Mutating a minibinder against a Saccharomonospora UspA-like protein

The target was a UspA-like universal stress protein from Saccharomonospora, and the sequence used may represent one domain of it.

Target sequence: MARKTNKPIVVGVDRSPAARVALEWAIDEALVRDCAVRAVVVWSVDVTREPPWEPVEKIRARHARELDDTLAEVTRGREHLPRIVPVVIEAAPAAGLIEASEGAAMLVVARRAGQWVRRALLGSVSSACVKHARVPVVVIPPSDEPWEGAEAASEAEGSEDVAGAEEWPVDEQAPPGR

Starting design, a 70-residue minibinder: MSPEEVKKLMEEKGFDLEDLAKRPPFEIFAKNEDNEIPGIAFVKKDGKPVVYANDGKDIDDLSNYPEVEL

Modelled complex:
């Protein structure tokens, strides 16, 4: 029985709480396999959020710091850790994760908690990873209740007009060029 | 795909099925050779692992994944 003991586990990390669960899952599995974890942040320039003069290096550095902070939080208090390698990639989210997963033992991703309730359905990033990665893909559901966002919406019980106005979180900044 | 083939594929990928059964909920999707989606989804449901095997259909609907008892 031939063992592939040195293939790393790749885990996709964003700022969501679900990414912590995915990181912890990857760390636990890496300890079982005695392999490294590659913790990957995939980012891209969002021209609607970034000033056009912002140096790309500063944007990348911000993502790198956030990844380091998340890793510090997740690893605090653990007596045993695998080797963890932070990786920051500028790409579309799924493409970056799929590329990073080449040659890995597996790719671990979190499914985002959303405002919709779906059982066994995948988000767009996790679906693309499952379809296109050439390694096993582990998908971590949001918490024990994959519909936590829907539960928050249900708190608006009888006066559903509030819950039905989905366009609220808004930027009222209409462009001047009508 | 038979139960034995599912177990073998998962073990070839390095998974310890008994260890996985003890963990919080997750889904594992694995491919055999040929980079097709055989559609193996290891899902922990009601505290028990359930394996689905798909012959390359769309992964967005688990009804395309016949359940395989291990």
């Amino acid at each position: 029985m031939a063992r592939k003991t040195n293939k790393p586990i790749v885990v996709g990390v964003d700022r969501s709480p679900a990414a912590r669960v995915a990181l912890e899952w990857a760390i636990d599995e890496a300890l079982v396999r005695d392999c490294a974890v590659r913790a990957v942040v995939v980012w891209s320039v969002d021209v609607t959020r970034e000033p056009p003069w912002e140096p790309v290096e500063k944007i990348r550095a911000r993502h790198a710091r956030e990844l380091d902070d998340t890793l510090a939080e997740v690893t605090r208090g653990r007596e045993h850790l695998p080797r963890i390698v932070p990786v920051v990639i500028e790409a579309a989210p799924a493409a970056g994760l799929i590329e990073a997963s080449e040659g890995a033992a597996m790719l671990v991703v979190a499914r985002r908690a959303g405002q919709w309730v779906r059982r066994a359905l995948l988000g767009s990033v996790s679906s693309a990873c499952v379809k296109h990665a050439r390694v096993p893909v582990v998908v971590i559901p949001p918490s024990d209740e994959p519909w936590e966002g829907a539960e928050a919406a249900s708190e608006a019980e009888g006066s559903e007009d509030v819950a039905g106005a989905e366009e609220w979180p808004v930027d009222e900044q209409a462009p001047p060029g009508r | 795909m038979s139960p034995e083939e599912v177990k073998k594929l998962m073990e070839e990928k390095g998974f310890d099925l008994e260890d996985l059964a003890k963990r919080p909920p997750f889904e594992i999707f694995a491919k055999n050779e040929d980079n097709e989606i055989p559609g193996i989804a290891f899902v922990k449901k009601d505290g028990k692992p359930v394996v689905y095997a798909n012959d390359g259909k769309d992964i967005d609907d688990l009804s395309n994944y016949p359940e395989v008892e291990l």

The site on the target centered on a strand running from Val137 to Ile140, with Met106 and Pro136 nearby. One target helix contributed Trp25, Glu29 and Arg33, and another Val130 and Lys131. The starting binder paired its first strand with the target strand through backbone hydrogen bonds from its Glu27 and Phe29. Binding was never measured, so all structures and outcomes here were computed predictions.

As a variant of the running best, then the starting design, I59R was predicted to be a roughly equally effective binder. In a binder loop, Ile59 had rested against target Val130 and Lys131. The arginine found no lasting partner, and binder Asp60 lost its salt bridge to target Lys131. These contacts apparently counted for little, and the starting design stayed.

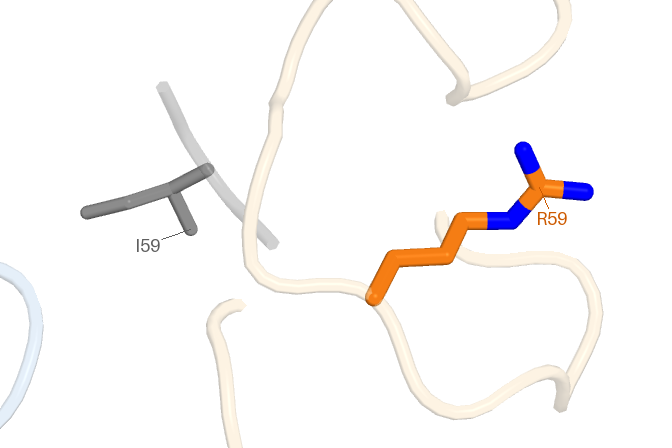
I59R, with the old side chain in gray overlaid on the new pose and the new one in orange; target residues, blue in other close-ups, were too distant to draw. Only one of the repeated predictions is pictured each time, with dashes for its possible hydrogen bonds; some don't hold up in repeat predictions, and the text doesn't count them.

The modeled complex suggested that N35D left binding essentially unchanged versus the running best. Binder loop residue Asn35 had only grazed target Arg134, and aspartate formed no stable contact despite its complementary charge. The mutation was not kept.

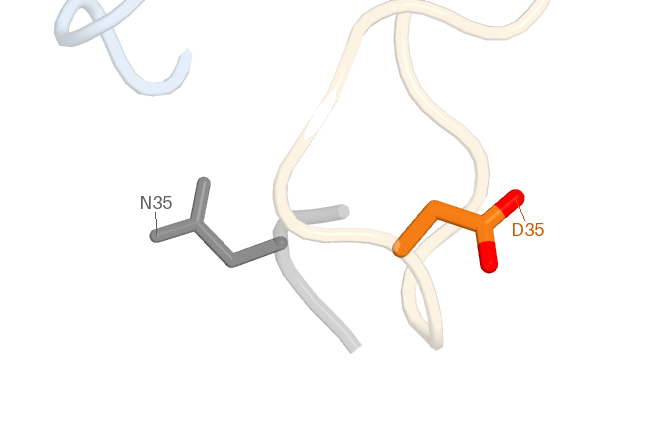
N35D, with the old binder overlaid on the new pose and no target residue in range.

For F26H, E27T and D46N together, the computed result was tighter binding. On the binder's first strand, Phe26 had packed against target Trp25. His26 kept that contact, added a hydrogen bond to it and reached target Val138, as suits a ring that is both flat and polar. Binder Thr27 gave up the glutamate's salt bridge to target Arg111 but preserved the backbone pairing with Val139, while loop position 46 made no lasting contact in either form. Binder Lys31 also moved a hydrogen bond from the backbone of target Lys131 to that of Val130 and met Val135. The histidine was a plausible contributor, though its effect was not isolated. All three mutations were carried forward.

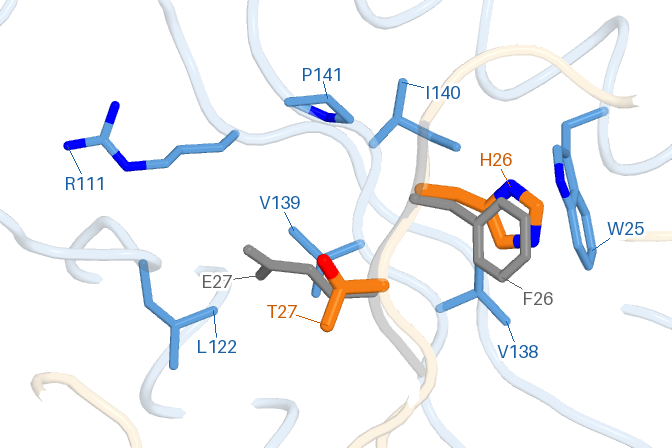
F26H and E27T near target Trp25, Arg111, Val138 and Val139.

Predicted binding with D19E held about level. Asp19, on the binder's second helix, lay close to the similarly charged target Glu29. Glutamate lengthened the side chain but kept the charge, presumably leaving any repulsion in place, and it was not adopted.

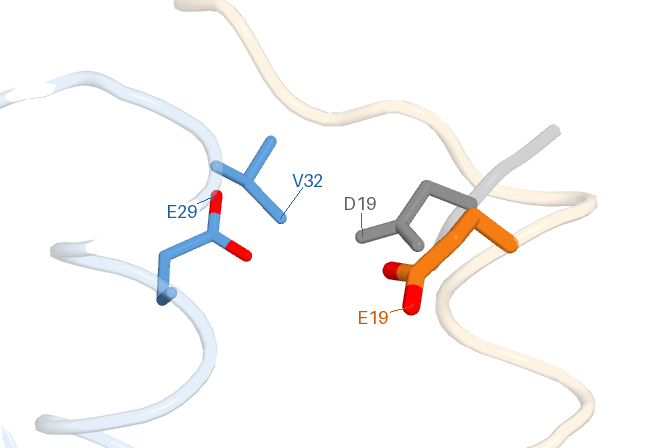
D19E beside target Glu29 and Val32.

Incorporating L20Y was predicted to reduce affinity. Leu20, also on the binder's second helix, had leaned on target Trp25. Tyrosine did the same and added packing and a hydrogen bond with target Glu29, so the contacts did not explain the loss. Leucine was retained.

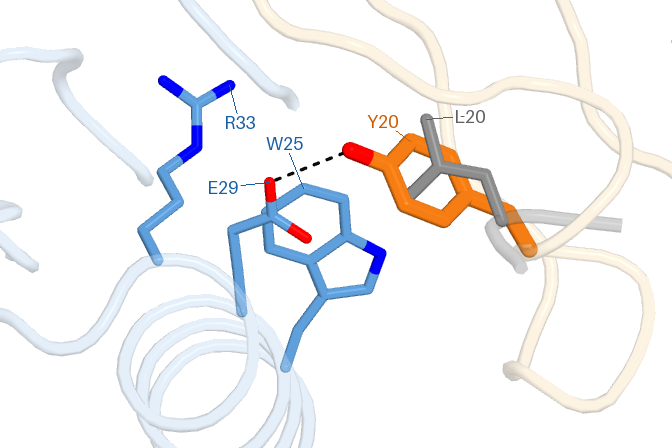
L20Y with target Trp25, Glu29 and Arg33.

With H26S, K31D and F42Y applied, modeled binding was reduced. The binder's small Ser26 only skimmed target Trp25 and Val138, losing the ring's packing and hydrogen bond. Asp31, in the following loop, lost the lysine's hydrogen bonds to the backbone of target Val130 and Ala133, which a carboxylate cannot donate, and its contact with Val135. On the binder's second strand, Tyr42 lost the phenylalanine's contact with target Leu121. The binder shifted, any of these losses could have mattered, and the variant was dropped.

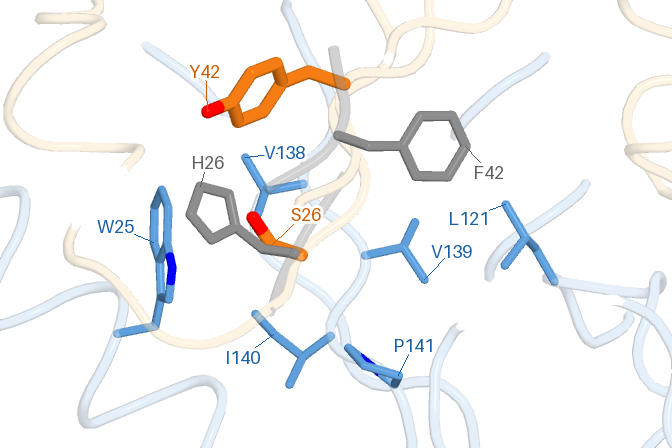
H26S and F42Y near target Trp25, Leu121 and Val138.

As a variant of the running best, the combination of F29M, K31W and N35D was a weaker predicted binder. Binder Met29 kept the backbone pairing with target Val137 and the packing on Val130, but traded Leu122 and Val139 for Leu121. Binder Trp31 bonded to the backbone of target Ala133 and Val135, where lysine had used Val130 and Ala133, and lay against Arg134 and Val135. Binder Asp35 lost the packing that asparagine had by then made on target Arg134. The pose also moved. Because N35D alone had been neutral earlier, the other two mutations were likelier causes, and none was kept.

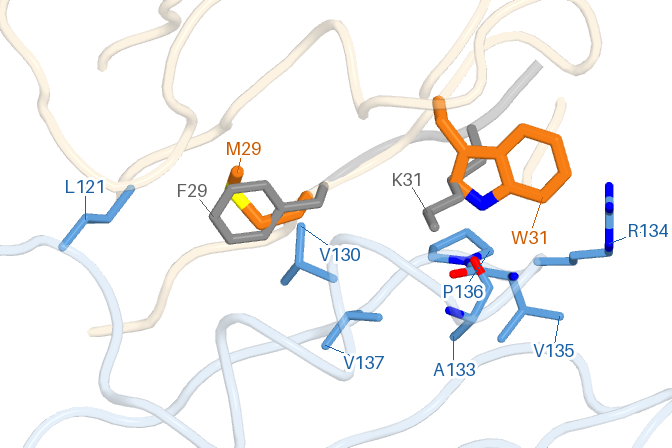
F29M and K31W among target Leu121, Val130, Ala133, Arg134 and Val135.

The modeled complex suggested that F15L, L20I and N35Q together loosened binding greatly. Phe15, in the loop after the binder's first helix, had sat against target Met106 and Pro136, whereas leucine merely brushed target Arg33 and Met106. Binder Ile20 lost hold of target Trp25, and binder Gln35 of target Arg134. The binder settled differently, and its Lys13 lost a backbone hydrogen bond to target Arg33. Weakening two hydrophobic contacts at once probably outweighed the contacts gained elsewhere. The variant was discarded.

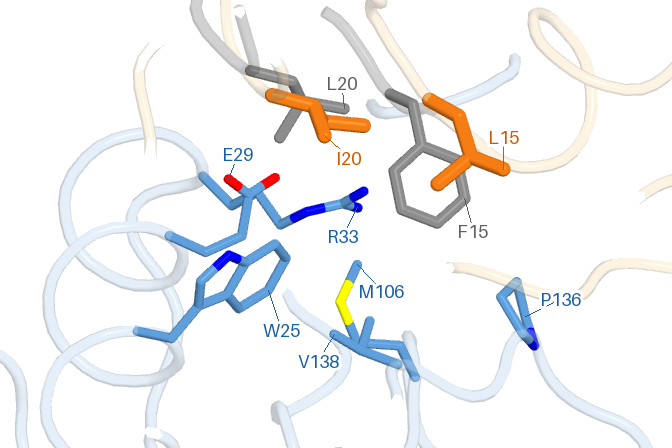
F15L and L20I facing target Trp25, Arg33, Met106 and Pro136.

Tighter binding was computed for K44R. Neither lysine nor arginine at this position on the binder's second strand touched the target consistently. Binder Lys31 regained its hydrogen bond to the backbone of target Lys131, but no direct contact accounted for the improvement. K44R joined the running best.

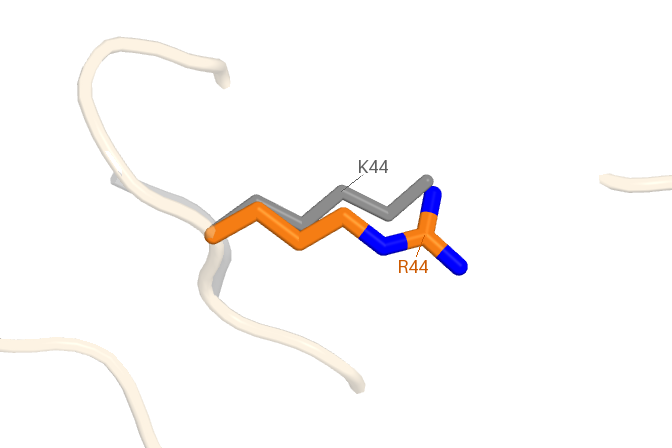
K44R, with no target residue near enough to draw.

Predicted binding with G14L, F15Q and K31E worsened sharply. The binder could no longer be placed reliably, so its new contacts were unknown. Beforehand, its Gly14 had made a backbone hydrogen bond to target Arg33, its Phe15 had covered target Met106, Pro136 and Val138, and its Lys31 had bonded to the backbone of target Val130, Lys131 and Ala133. Losing the glycine's flexibility, the aromatic ring or the positive charge could each have contributed. All three mutations were set aside.

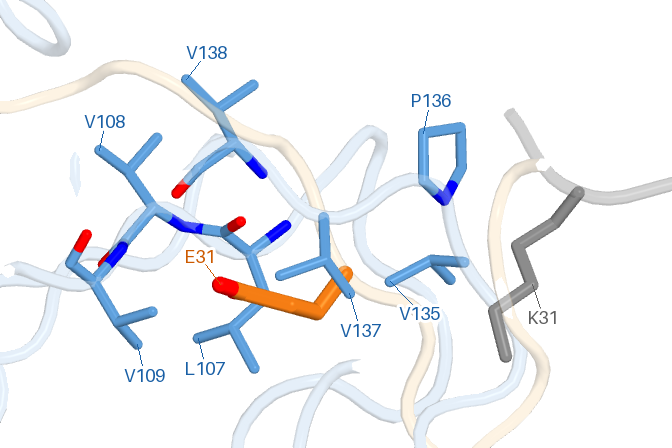
K31E, with the variant overlaid on the earlier pose, near target Val135, Pro136, Val137 and Val138.

Incorporating F15R lowered the expected affinity. The binder's arginine left the nonpolar patch of target Met106, Pro136 and Val138 and formed a salt bridge with target Glu29. The pose shifted, separating binder Gly14 from target Arg33 and binder Leu20 from target Trp25. New contacts with target Ala120 and Leu122 appeared, but these and the salt bridge apparently did not repay the lost packing. Phenylalanine stayed.

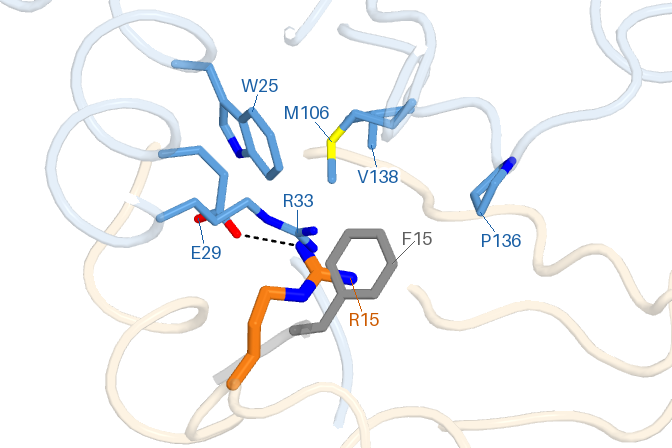
F15R with target Glu29, Met106, Pro136 and Val138.

With F15Q applied alone, predicted binding was greatly reduced. The binder's glutamine only grazed target Arg33, Met106 and Pro136, suggesting that a flexible polar side chain could not replace the ring on this hydrophobic surface. This mutation could by itself have explained the large loss in the earlier triple variant, although that did not clear G14L or K31E. It was rejected.

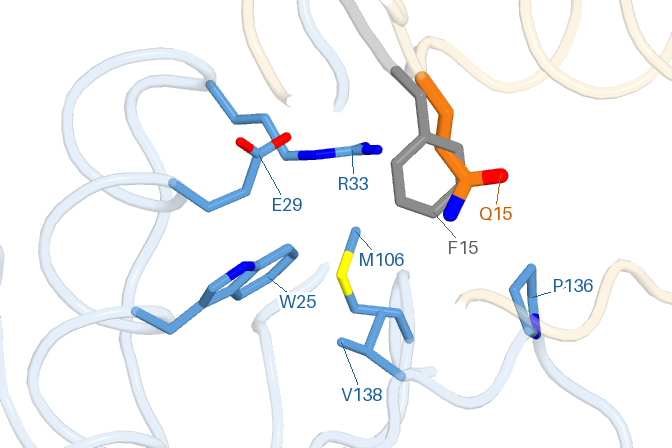
F15Q with target Arg33, Met106, Pro136 and Val138.

As a variant of the running best, L62K was predicted to be a stronger binder. Leu62, in a loop near the binder's C-terminus, had lacked a regular partner. Lysine lay along target Arg119, Ala120 and Leu121 and made a backbone-to-backbone hydrogen bond with Arg119. Binder Asp60 also packed against target Ala120 and bonded to the backbone of Leu121 and Leu122. The gain seemed to come from the two loops pairing up, with the lysine's long aliphatic stem supplying packing. L62K was carried forward.

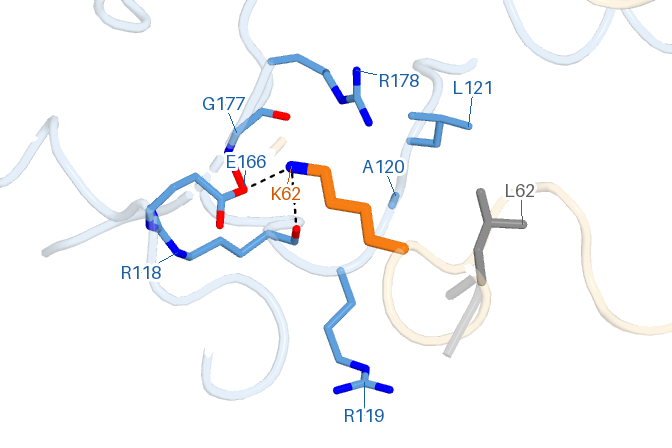
L62K, with the old binder overlaid on the new pose, beside target Arg119, Ala120 and Leu121.

The modeled complex suggested that H26P with K62L loosened binding versus the running best. Binder Pro26 still touched target Trp25 but lost the hydrogen bond and the contact with Val138, and proline generally fits strands poorly. Binder Leu62 kept only target Leu121, giving up Ala120 and the backbone bond to Arg119, and the pose changed. Undoing the previous gain probably cost something, while the proline's share remained unknown. Neither mutation was kept.

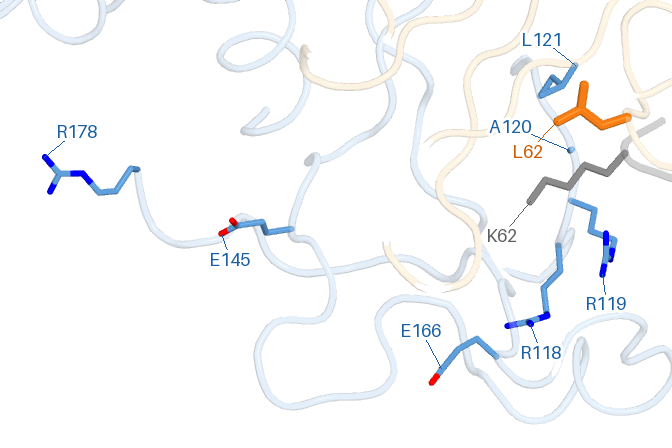
K62L beside target Arg119, Ala120 and Leu121.

For K13R with A41R, computed binding was tighter. On the binder's first helix, Arg13 kept the backbone hydrogen bond to target Arg33 and added packing on Pro136. On its second strand, where Ala41 had made no sustained contact, the much longer Arg41 lay against target Leu121 and formed a salt bridge with Glu148. Binder Lys62 also paired with target Glu145, although binder Lys31 lost its bonds to target Val130 and Ala133. Positive charge appeared to suit this acidic stretch of the target, but the two mutations were not tested separately. Both were carried forward.

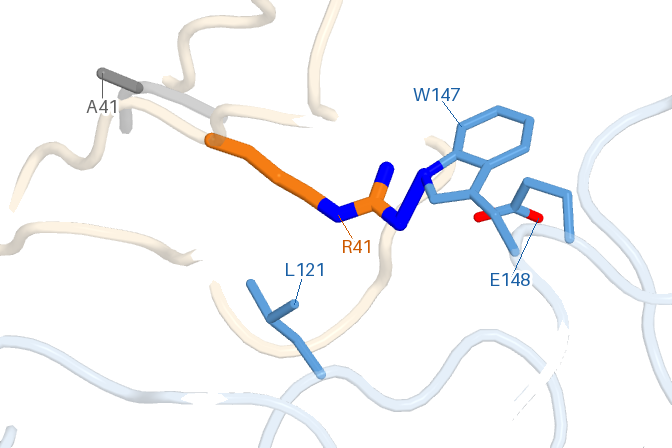
A41R, with the old binder overlaid on the new pose, near target Leu121, Trp147 and Glu148.

Modeled binding with G14H and I37V held roughly steady. Binder His14 lost the glycine's backbone hydrogen bond to target Arg33, and the shorter Val37, in a binder loop, scarcely reached target Val130, where isoleucine had packed. The salt bridge from binder Lys62 to target Glu145 also disappeared. These contacts seemed dispensable here, but the running best was unchanged.

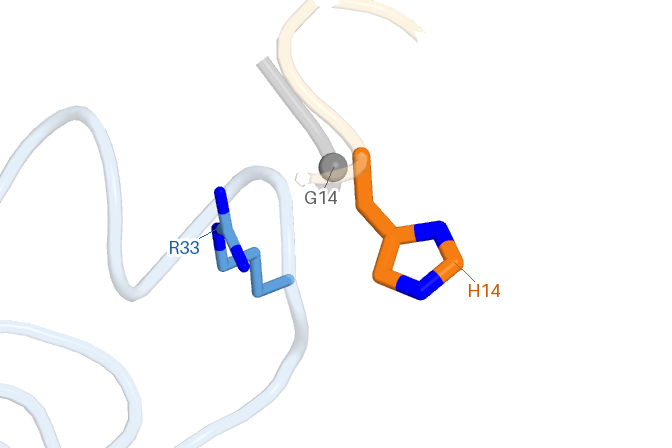
G14H next to target Arg33.

Incorporating I28L and F29L was predicted to leave affinity much the same. On the binder's first strand, Leu28 only skimmed target Val138, against which isoleucine had packed. Binder Leu29 lost the ring's contacts with target Leu122 and Val139 but kept Val130 and the backbone bond to Val137. Preserving the strand pairing with nonpolar side chains may have been enough. The mutations were not adopted.

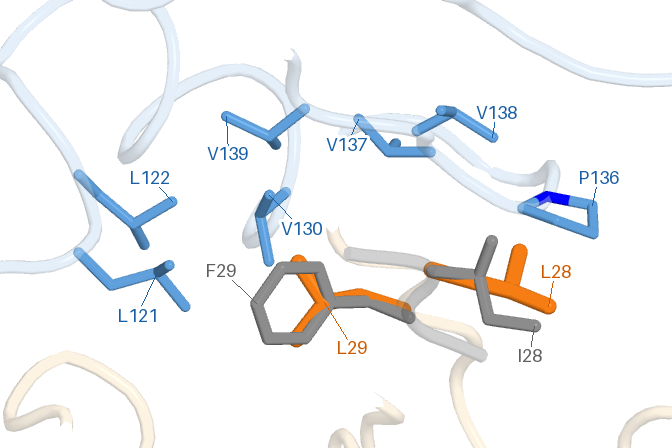
I28L and F29L near target Leu122, Val130, Val137, Val138 and Val139.

With F15M, F29Y and S63H applied, binding was expected to be much weaker. Binder Met15 retained target Met106 and Pro136 but no longer reached Val138, and binder Arg13 came off Pro136. Binder Tyr29 kept the phenylalanine's contacts while bringing a hydroxyl to a nonpolar surface, and binder loop residue His63 lost the serine's glancing contact with target Arg119. The contact changes were modest for so large a loss. Earlier variants pointed toward position 15, though this one did not isolate it, and it was dropped.

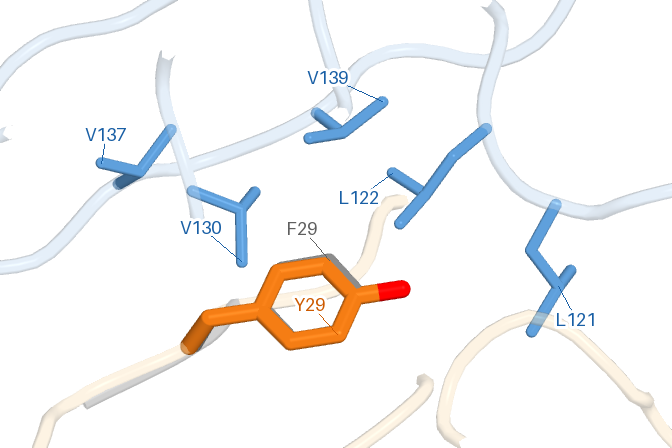
F29Y among target Leu121, Leu122, Val130, Val137 and Val139.

The best design overall carried K13R, F26H, E27T, A41R, K44R, D46N and L62K. It was predicted to bind far better than the starting design, and its interface was modeled with confidence.

Final design: MSPEEVKKLMEERGFDLEDLAKRPPHTIFAKNEDNEIPGIRFVRKNGKPVVYANDGKDIDDKSNYPEVEL

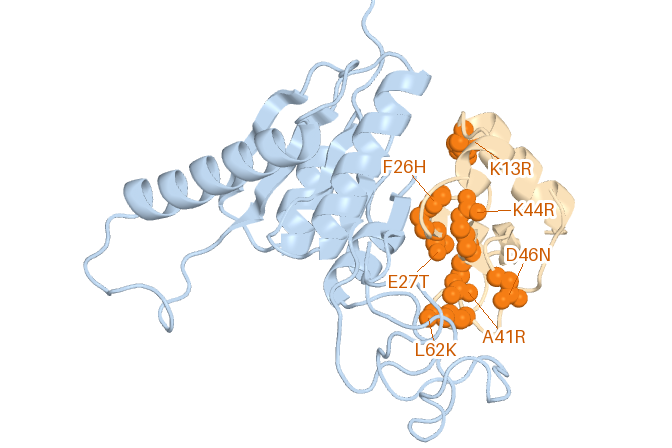
The final complex, with the target in pale blue, the binder in pale orange and the side chains that differed from the start as orange spheres.

The predictions favored a binder that paired positions 27 and 29 with the backbone of target Val139 and Val137 and covered the nonpolar surface around them. The clearest preference was for phenylalanine at binder position 15, over target Met106, Pro136 and Val138, since every variant that replaced it fared worse. Around target Trp25, the favored binder had leucine at 20, histidine at 26 and an unmutated Arg23 that also bridged to target Glu29. Binder positions 28 and 29 were nonpolar and tolerated leucine.

The predictions also favored lysine at binder position 62, which with Asp60 engaged the target loop from Arg119 to Leu122, along with arginines at 13 and 41 as a pair and, for no evident structural reason, arginine at 44. They argued against polar or charged residues at binder position 15 and tyrosine at 20. With less certainty, because those mutations came only in combination, they also argued against replacing the binder's His26 or Lys31.